# Substitutions in a nanobody against Geovibrionaceae lysozyme

Target lysozyme: MDEIIKRIKVYEGYSEKPYVCPAGKWTIGYGYNYEDRGFRTDEITEILRNGFSVGLAEKLLIRDVQECIRALGNIYPFFKKLDEVRHAVLADMVYQLGMNGFKEFRKMLYAVQQGDYGRASEEMRDSLWYGQSGRRSVINTTQMKTGEWEEII

Starting nanobody: QVQLQESGGGLVQAGGSLRLSCAASGSTSGIIAMGWYRQAPGKQRELVAHSLLPSITGYADSVKGRFTISRDNAKNTVYLQMNSLKPEDTAVYYCNAIDQISPRKVEHYWGQGTQVTVSS

Here is the predicted structure of the unmutated complex.
């Protein structure tokens, strides 16, 4: 969705050059882990012809966010019933952590399923992710508690 | 500016091997891809092998299994190991580098080419 895409662009920043992310993976664009996710043949052809563009970076981001949303909906029936704000919180966490890392938030996910967003927010704060993710984790945790968008700029 | 220097071309009998090198110099921090193209007389220049970003490589179908590209990112140098050479591999081989100048601007750099001739 447009709002989640806008937020991830701010959180990840942009790099036209490859770099190694904190998790030790080759990354480019808006936090696209190309070491694990790769490129399609047509994307390789585009890069070889025109270089790595902002347009390609946005395409990759949108595709990955759509996959995060599909995976969440397939695994967690409550996800489709969430308000837009909390829907975006979970989608951003999956984009950042991957589904395997995200699944470790068992108590938070149970609380979300029960509609206990205060408890879900407390469980998010009680995590290594919260201490390691700076303003991104503060914003997502507050949005989980309140159901209201926080400013990202 | 990026400057490319190829080496390693020459004459070889069919079935033989050659190793091409291409060193990039100048303002090289923005190079995201290096690769090898070839052009036979009367033909269009075609991609042979590429090294795109760390960890991604690819090959034209006609050379898969015979040619190997490798890249030393610290030296901004790309290598093409060419084995089991055939007369149809005869061409001028050009090194290419893609330099990402900014989020919306790229530059392509080409070497002068090195002749590879495979005799039957």
């Amino acid at each position: 969705m447009d709002e989640i895409i806008k937020r991830i662009k701010v959180y990840e920043g942009y790099s036209e050059k490859p770099y190694v992310c904190p998790a030790g993976k080759w990354t480019i664009g808006y936090g696209y882990n190309y070491e694990d996710r790769g490129f399609r043949t047509d994307e390789i052809t585009e890069i070889l012809r025109n270089g790595f563009s902002v347009g390609l970076a946005e395409k990759l981001l949108i595709r990955d966010v759509q996959e995060c949303i599909r995976a969440l909906g397939n695994i967690y029936p409550f996800f489709k019933k969430l308000d837009e704000v909390r829907h975006a919180v979970l989608a951003d966490m999956v984009y950042q952590l991957g589904m395997n890392g995200f699944k470790e938030f068992r108590k938070m996910l149970y609380a979300v399923q029960q509609g206990d967003y205060g408890r879900a927010s407390e469980e998010m704060r009680d995590s290594l992710w919260y201490g390691q993710s700076g303003r991104r984790s503060v914003i997502n945790t507050t949005q989980m508690k309140t159901g209201e968008w926080e400013e990202i700029i | 500016q990026v400057q490319l220097q190829e080496s390693g071309g020459g004459l070889v009998q069919a079935g033989g091997s050659l190793r091409l090198s291409c060193a990039a110099s100048g303002s090289t921090s923005g190079i995201i891809a290096m690769g090898w193209y070839r052009q036979a007389p009367g033909k269009q220049r075609e991609l042979v092998a590429h090294s795109l970003l760390p960890s991604i490589t690819g090959y034209a179908d006609s050379v898969k299994g015979r040619f190997t590209i490798s890249r030393d990112n610290a030296k901004n140098t790309v290598y093409l190991q060419m084995n089991s050479l055939k007369p149809e591999d005869t061409a001028v081989y050009y090194c290419n580098a893609i330099d990402q100048i900014s989020p919306r601007k790229v530059e392509h750099y080409w070497g002068q080419g090195t002749q590879v001739t495979v005799s039957s």

The target site combines loop residues (Tyr14, Glu16 to Pro18, Phe39, Gly51, Phe52), strand residue Ile28 and helical residues (Tyr34, Ile44, Ile47 to Asn50, Val54). Numbering is sequential along each chain, with no antibody scheme.

All structures and outcomes here are computed rather than measured. Every substitution is in the nanobody, and each mutant is built from and compared with the reference, the best design so far.

## Mutant 1: I98S

What does serine do at CDR3 position 98?

Prediction: It scores below the reference. Ile98 packs against target Leu48, whereas serine hydrogen-bonds to that residue's backbone. Other CDR3 contacts with target Tyr14 and Glu16 disappear, and the new bond apparently cannot repay the lost packing.

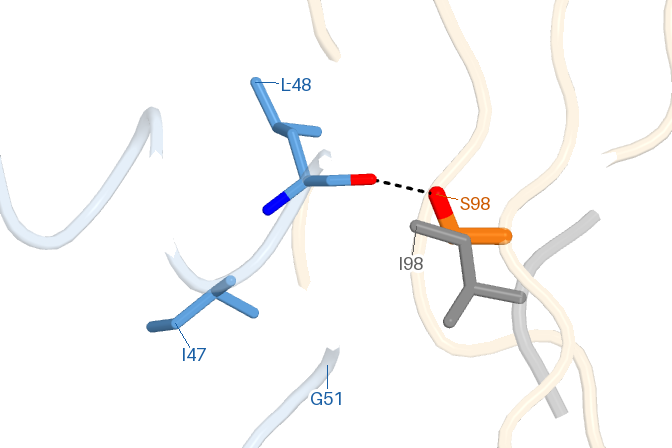
I98S near Ile47, Leu48 and Gly51, with the old side chain gray, the new orange and target residues blue. These views use one predicted model apiece and draw its polar contacts as dashes; the text follows the consensus of the predictions, so the two can differ.

## Mutant 2: P103K

How does lysine compare with proline in CDR3?

Prediction: They rank about level, so Pro103 stays. Either residue rests against target Tyr14, and lysine gains no partner.

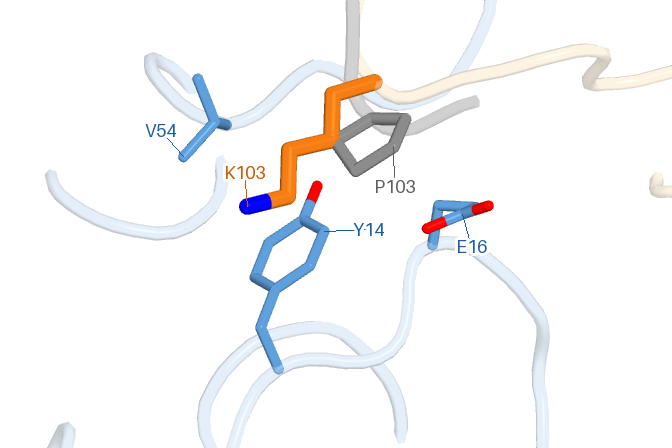
P103K beside target Tyr14, Glu16 and Val54.

## Mutant 3: L52Q

What if CDR2's Leu52 becomes glutamine?

Prediction: The mutant ranks far lower. Leucine sits against target Ile44 and Ile47; with glutamine, the nanobody cannot be placed reliably. Burying a polar amide against these hydrocarbon side chains is probably costly.

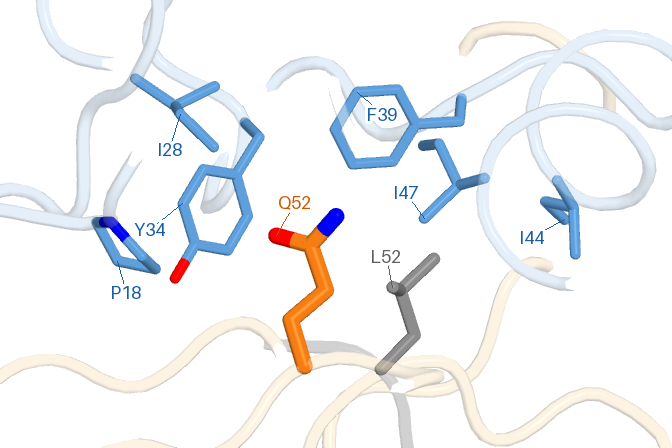
L52Q with target Phe39, Ile44 and Ile47.

## Mutant 4: I98L

Does swapping Ile98 for its isomer matter?

Prediction: Leucine is expected to help, and joins the reference. It still meets target Leu48, although nanobody Ile32 loses target Gly51. Branching farther from the backbone may fit better, but the contacts alone do not explain the gain.

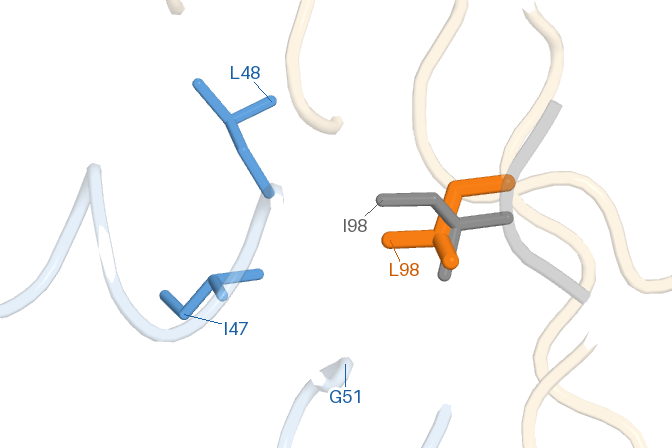
I98L beside target Ile47, Leu48 and Gly51.

## Mutant 5: A33R+L98F

How do larger residues fare in CDR1 and CDR3?

Prediction: This mutant is far less likely to bind, by the model. Previously Ala33 grazes target Leu48 and Leu98 packs against it; now no dependable complex emerges. Crowding is plausible, though either substitution could be responsible.

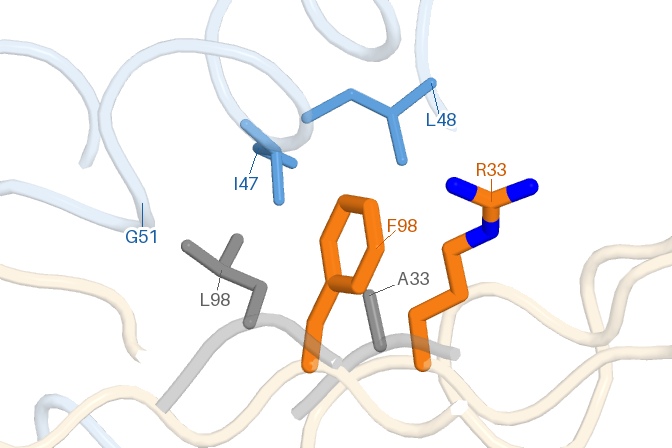
A33R+L98F around target Ile47, Leu48 and Gly51.

## Mutant 6: V106P

What follows from proline at CDR3 position 106?

Prediction: The score hardly moves, and Val106 remains. Both residues lie against target Asn50. Nanobody His108 gains packing with target Arg49 while Pro103 loses target Tyr14, perhaps an even trade.

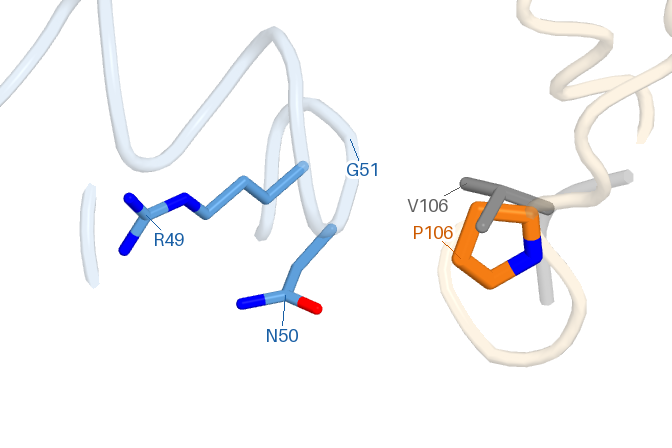
V106P near target Arg49, Asn50 and Gly51.

## Mutant 7: L98V

How does valine serve at position 98?

Prediction: It is inferior by the score. One carbon shorter than leucine, it only brushes target Ile47 and Leu48, suggesting that reach matters. Elsewhere, contact with target Gly51 returns and that with Tyr14 goes.

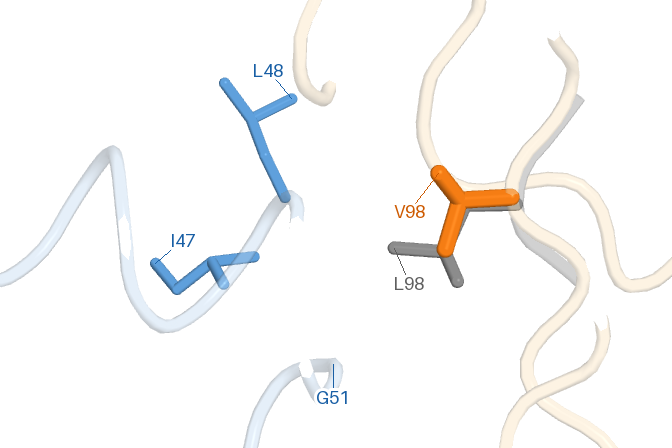
L98V with target Ile47, Leu48 and Gly51.

## Mutant 8: H108S

What if serine replaces CDR3's His108?

Prediction: The change is expected to hurt. Histidine hydrogen-bonds to the backbone of target Arg49. Serine holds no lasting contact and the nanobody sits differently, so that bond may help orient it.

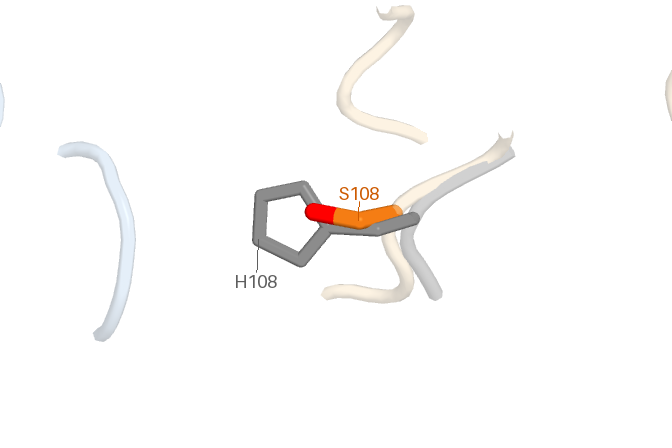
H108S, with the old nanobody overlaid on the new pose and no target residue close enough to draw.

## Mutant 9: P54G+Q100R

What comes of glycine in CDR2 with arginine in CDR3?

Prediction: The pair scores far below the reference, and its placement is uncertain. Pro54 ordinarily touches target Pro18 and Trp26 and makes a backbone hydrogen bond to target Tyr34. Gln100 meets target Glu16 and bonds to the backbone of target Phe52. Disturbing either set could explain the drop.

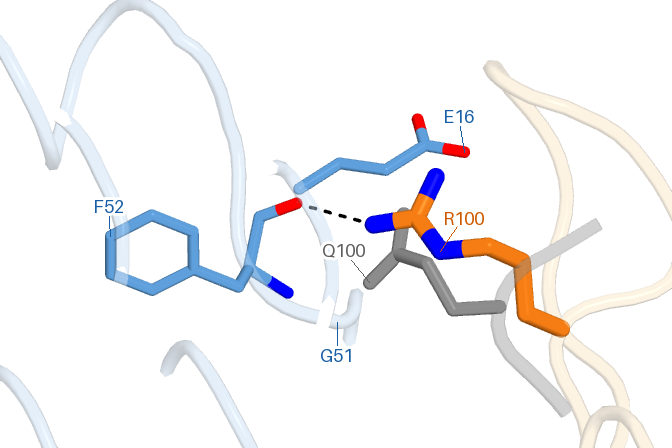
Q100R near target Glu16, Gly51 and Phe52.

## Mutant 10: G30R

Does arginine at CDR1 position 30 make a difference?

Prediction: The rank is essentially unchanged, and Gly30 stays. Glycine only skims target Lys17 and arginine finds no stable partner, suggesting a peripheral position.

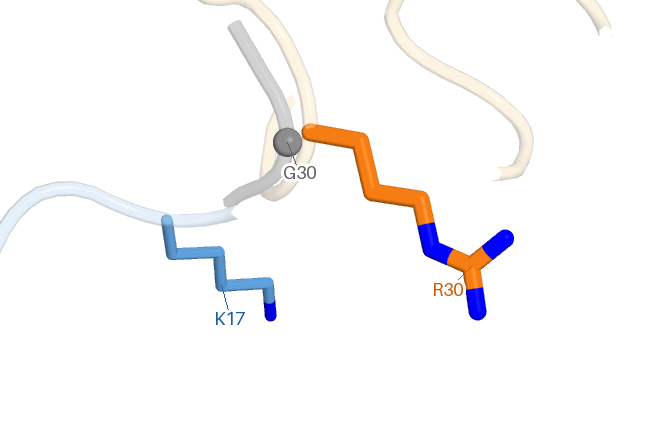
G30R with target Lys17.

## Mutant 11: P103K

How does Lys103 fare with Leu98 present?

Prediction: It ranks higher and is carried forward. Proline here contacts target Tyr14 and Glu16; lysine keeps both and reaches target Val54. Its length, and possibly its positive charge near the glutamate, may help. The same substitution is neutral alongside Ile98, so context appears to matter.

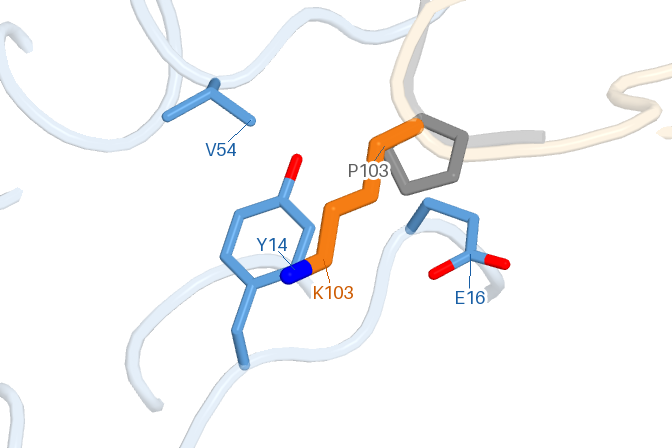
P103K among target Tyr14, Glu16 and Val54.

## Mutant 12: I32L+L52D

What happens with leucine in CDR1 and aspartate in CDR2?

Prediction: The mutant is far inferior by the score, with no trustworthy placement. Ile32 has only glancing contacts, whereas Leu52 lies against target Ile44, Ile47 and Leu48. A charge on this hydrophobic patch is the likelier cause, echoing L52Q, though it is not tested alone.

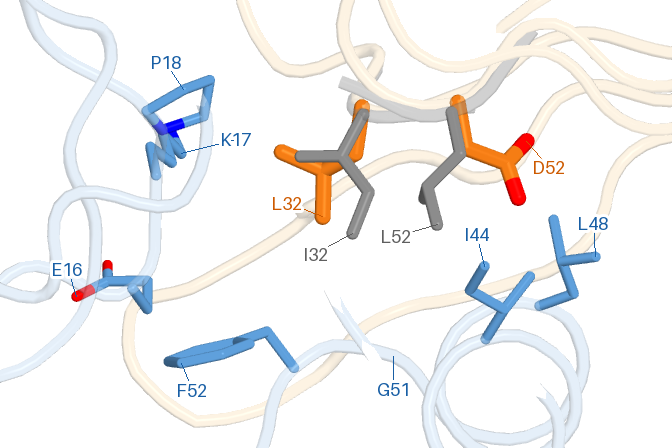
I32L+L52D overlaid on the earlier pose, near target Pro18, Ile44, Leu48 and Gly51.

## Mutant 13: L53F+I56F

How do two phenylalanines perform in CDR2?

Prediction: Together they rank lower. Phe53 keeps leucine's target partners (Pro18, Ile28, Tyr34, Phe39) and adds Ile47 and Phe52. Phe56 keeps target Tyr34 and Phe39 and adds Gly38. Despite the extra contacts, two rings sharing this surface may fit awkwardly.

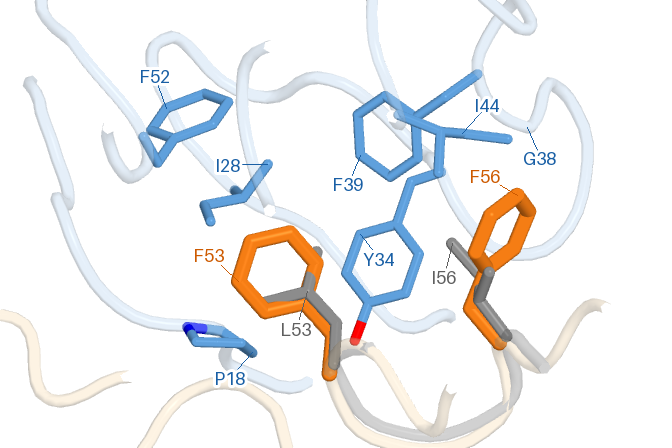
L53F+I56F with target Pro18, Ile28, Tyr34, Gly38 and Phe39.

## Mutant 14: L53F+P54G

What if Phe53 comes with Gly54 instead?

Prediction: This pair scores above the reference and replaces it. Phe53 retains leucine's partners, while Gly54 gives up proline's contacts. Nanobody His50 gains target Ile44, Gln100 gains target Lys17, and Leu52 loses target Leu48. A more flexible backbone may let the ring settle, but neither substitution can be credited alone.

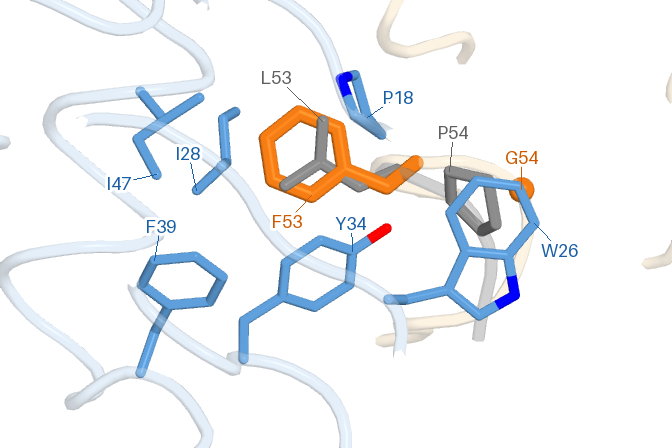
L53F+P54G beside target Pro18, Trp26, Ile28, Tyr34 and Phe39.

## Mutant 15: L98A+K103G

What do two smaller residues do in CDR3?

Prediction: They are expected to hurt. Ala98 scarcely reaches target Leu48, and Gly103 trades packing against target Tyr14, Glu16 and Val54 for a backbone hydrogen bond to Glu16. Lost packing at either position could account for this.

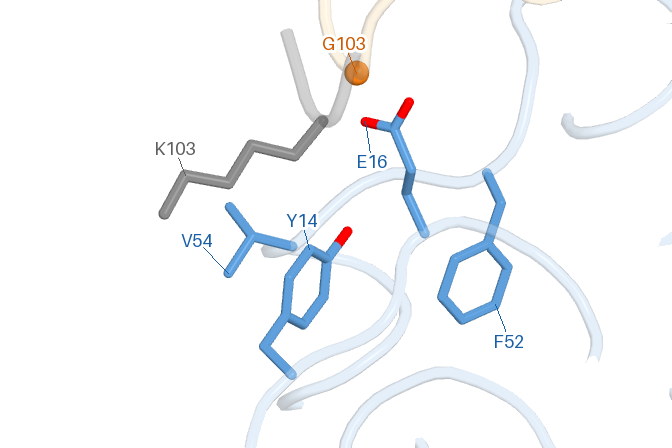
K103G near target Tyr14, Glu16 and Val54.

## Mutant 16: I56F+S102T

How does Phe56 fare alongside threonine in CDR3?

Prediction: The result is roughly a tie, and neither is kept. Phe56 again adds target Gly38, while Thr102, like serine, only grazes target Glu16. The added contact brings no evident benefit.

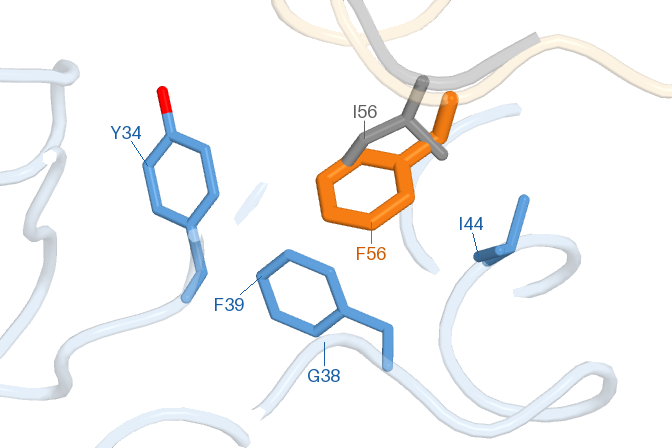
I56F with target Tyr34, Gly38 and Phe39.

## Mutant 17: F53Y+Q100Y

What about tyrosine at both 53 and 100?

Prediction: The mutant ranks far lower. Tyr53 keeps phenylalanine's partners. Tyr100 hydrogen-bonds to target Glu16 but loses glutamine's packing and bond with target Phe52. Leu52 also loses target Ile44, and Lys103 loses target Tyr14 and Val54. A buried hydroxyl at 53 or bulk at 100 might unsettle the interface.

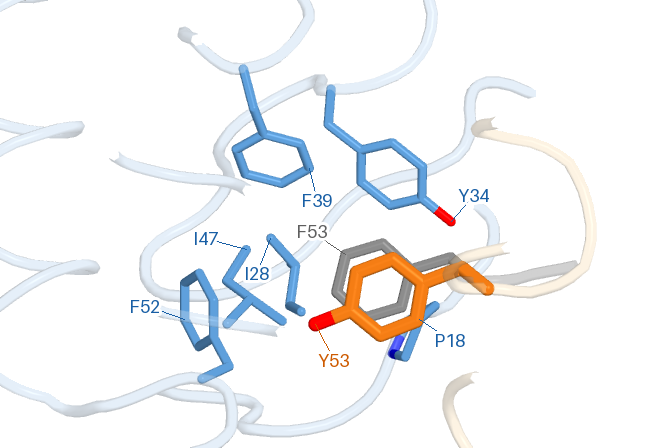
F53Y among target Pro18, Ile28, Tyr34 and Phe39.

## The final design: L53F+P54G+I98L+P103K

Mutant 14 is the best overall. It ranks far above the start, and its interface is predicted with confidence.

Final nanobody: QVQLQESGGGLVQAGGSLRLSCAASGSTSGIIAMGWYRQAPGKQRELVAHSLFGSITGYADSVKGRFTISRDNAKNTVYLQMNSLKPEDTAVYYCNALDQISKRKVEHYWGQGTQVTVSS

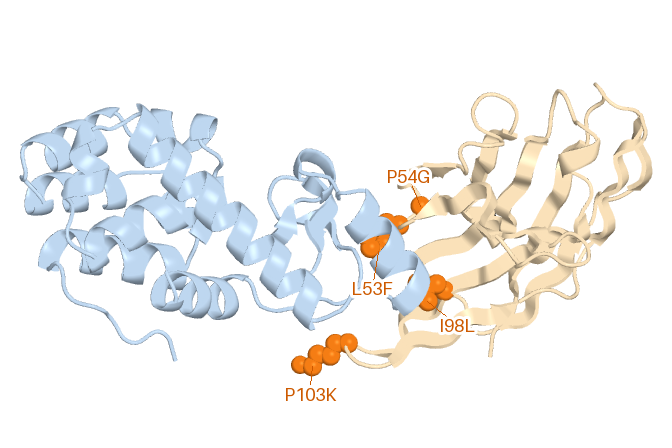
The final complex, with the target pale blue, the nanobody pale orange and side chains that differ from the start as orange spheres.

## What this target wants

In CDR2, the predictions favor hydrophobic side chains: Leu52 against target Ile44 and Ile47, Ile56 against target Tyr34 and Phe39, and Phe53, paired with Gly54, against those two rings and target Pro18 and Ile28.

In CDR3, they favor leucine at 98 against target Leu48 and, alongside it, a long lysine at 103 spanning target Tyr14, Glu16 and Val54. Polar Gln100 and His108 supply hydrogen bonds to the target backbone, although Gln100 is never varied alone.

The predictions disfavor polar residues at 52, shorter side chains at 98 and serine at 108. Pairs that add bulk at 33 and 98, or include a large residue at 100, fare very poorly, and extra contacts alone do not ensure a higher rank.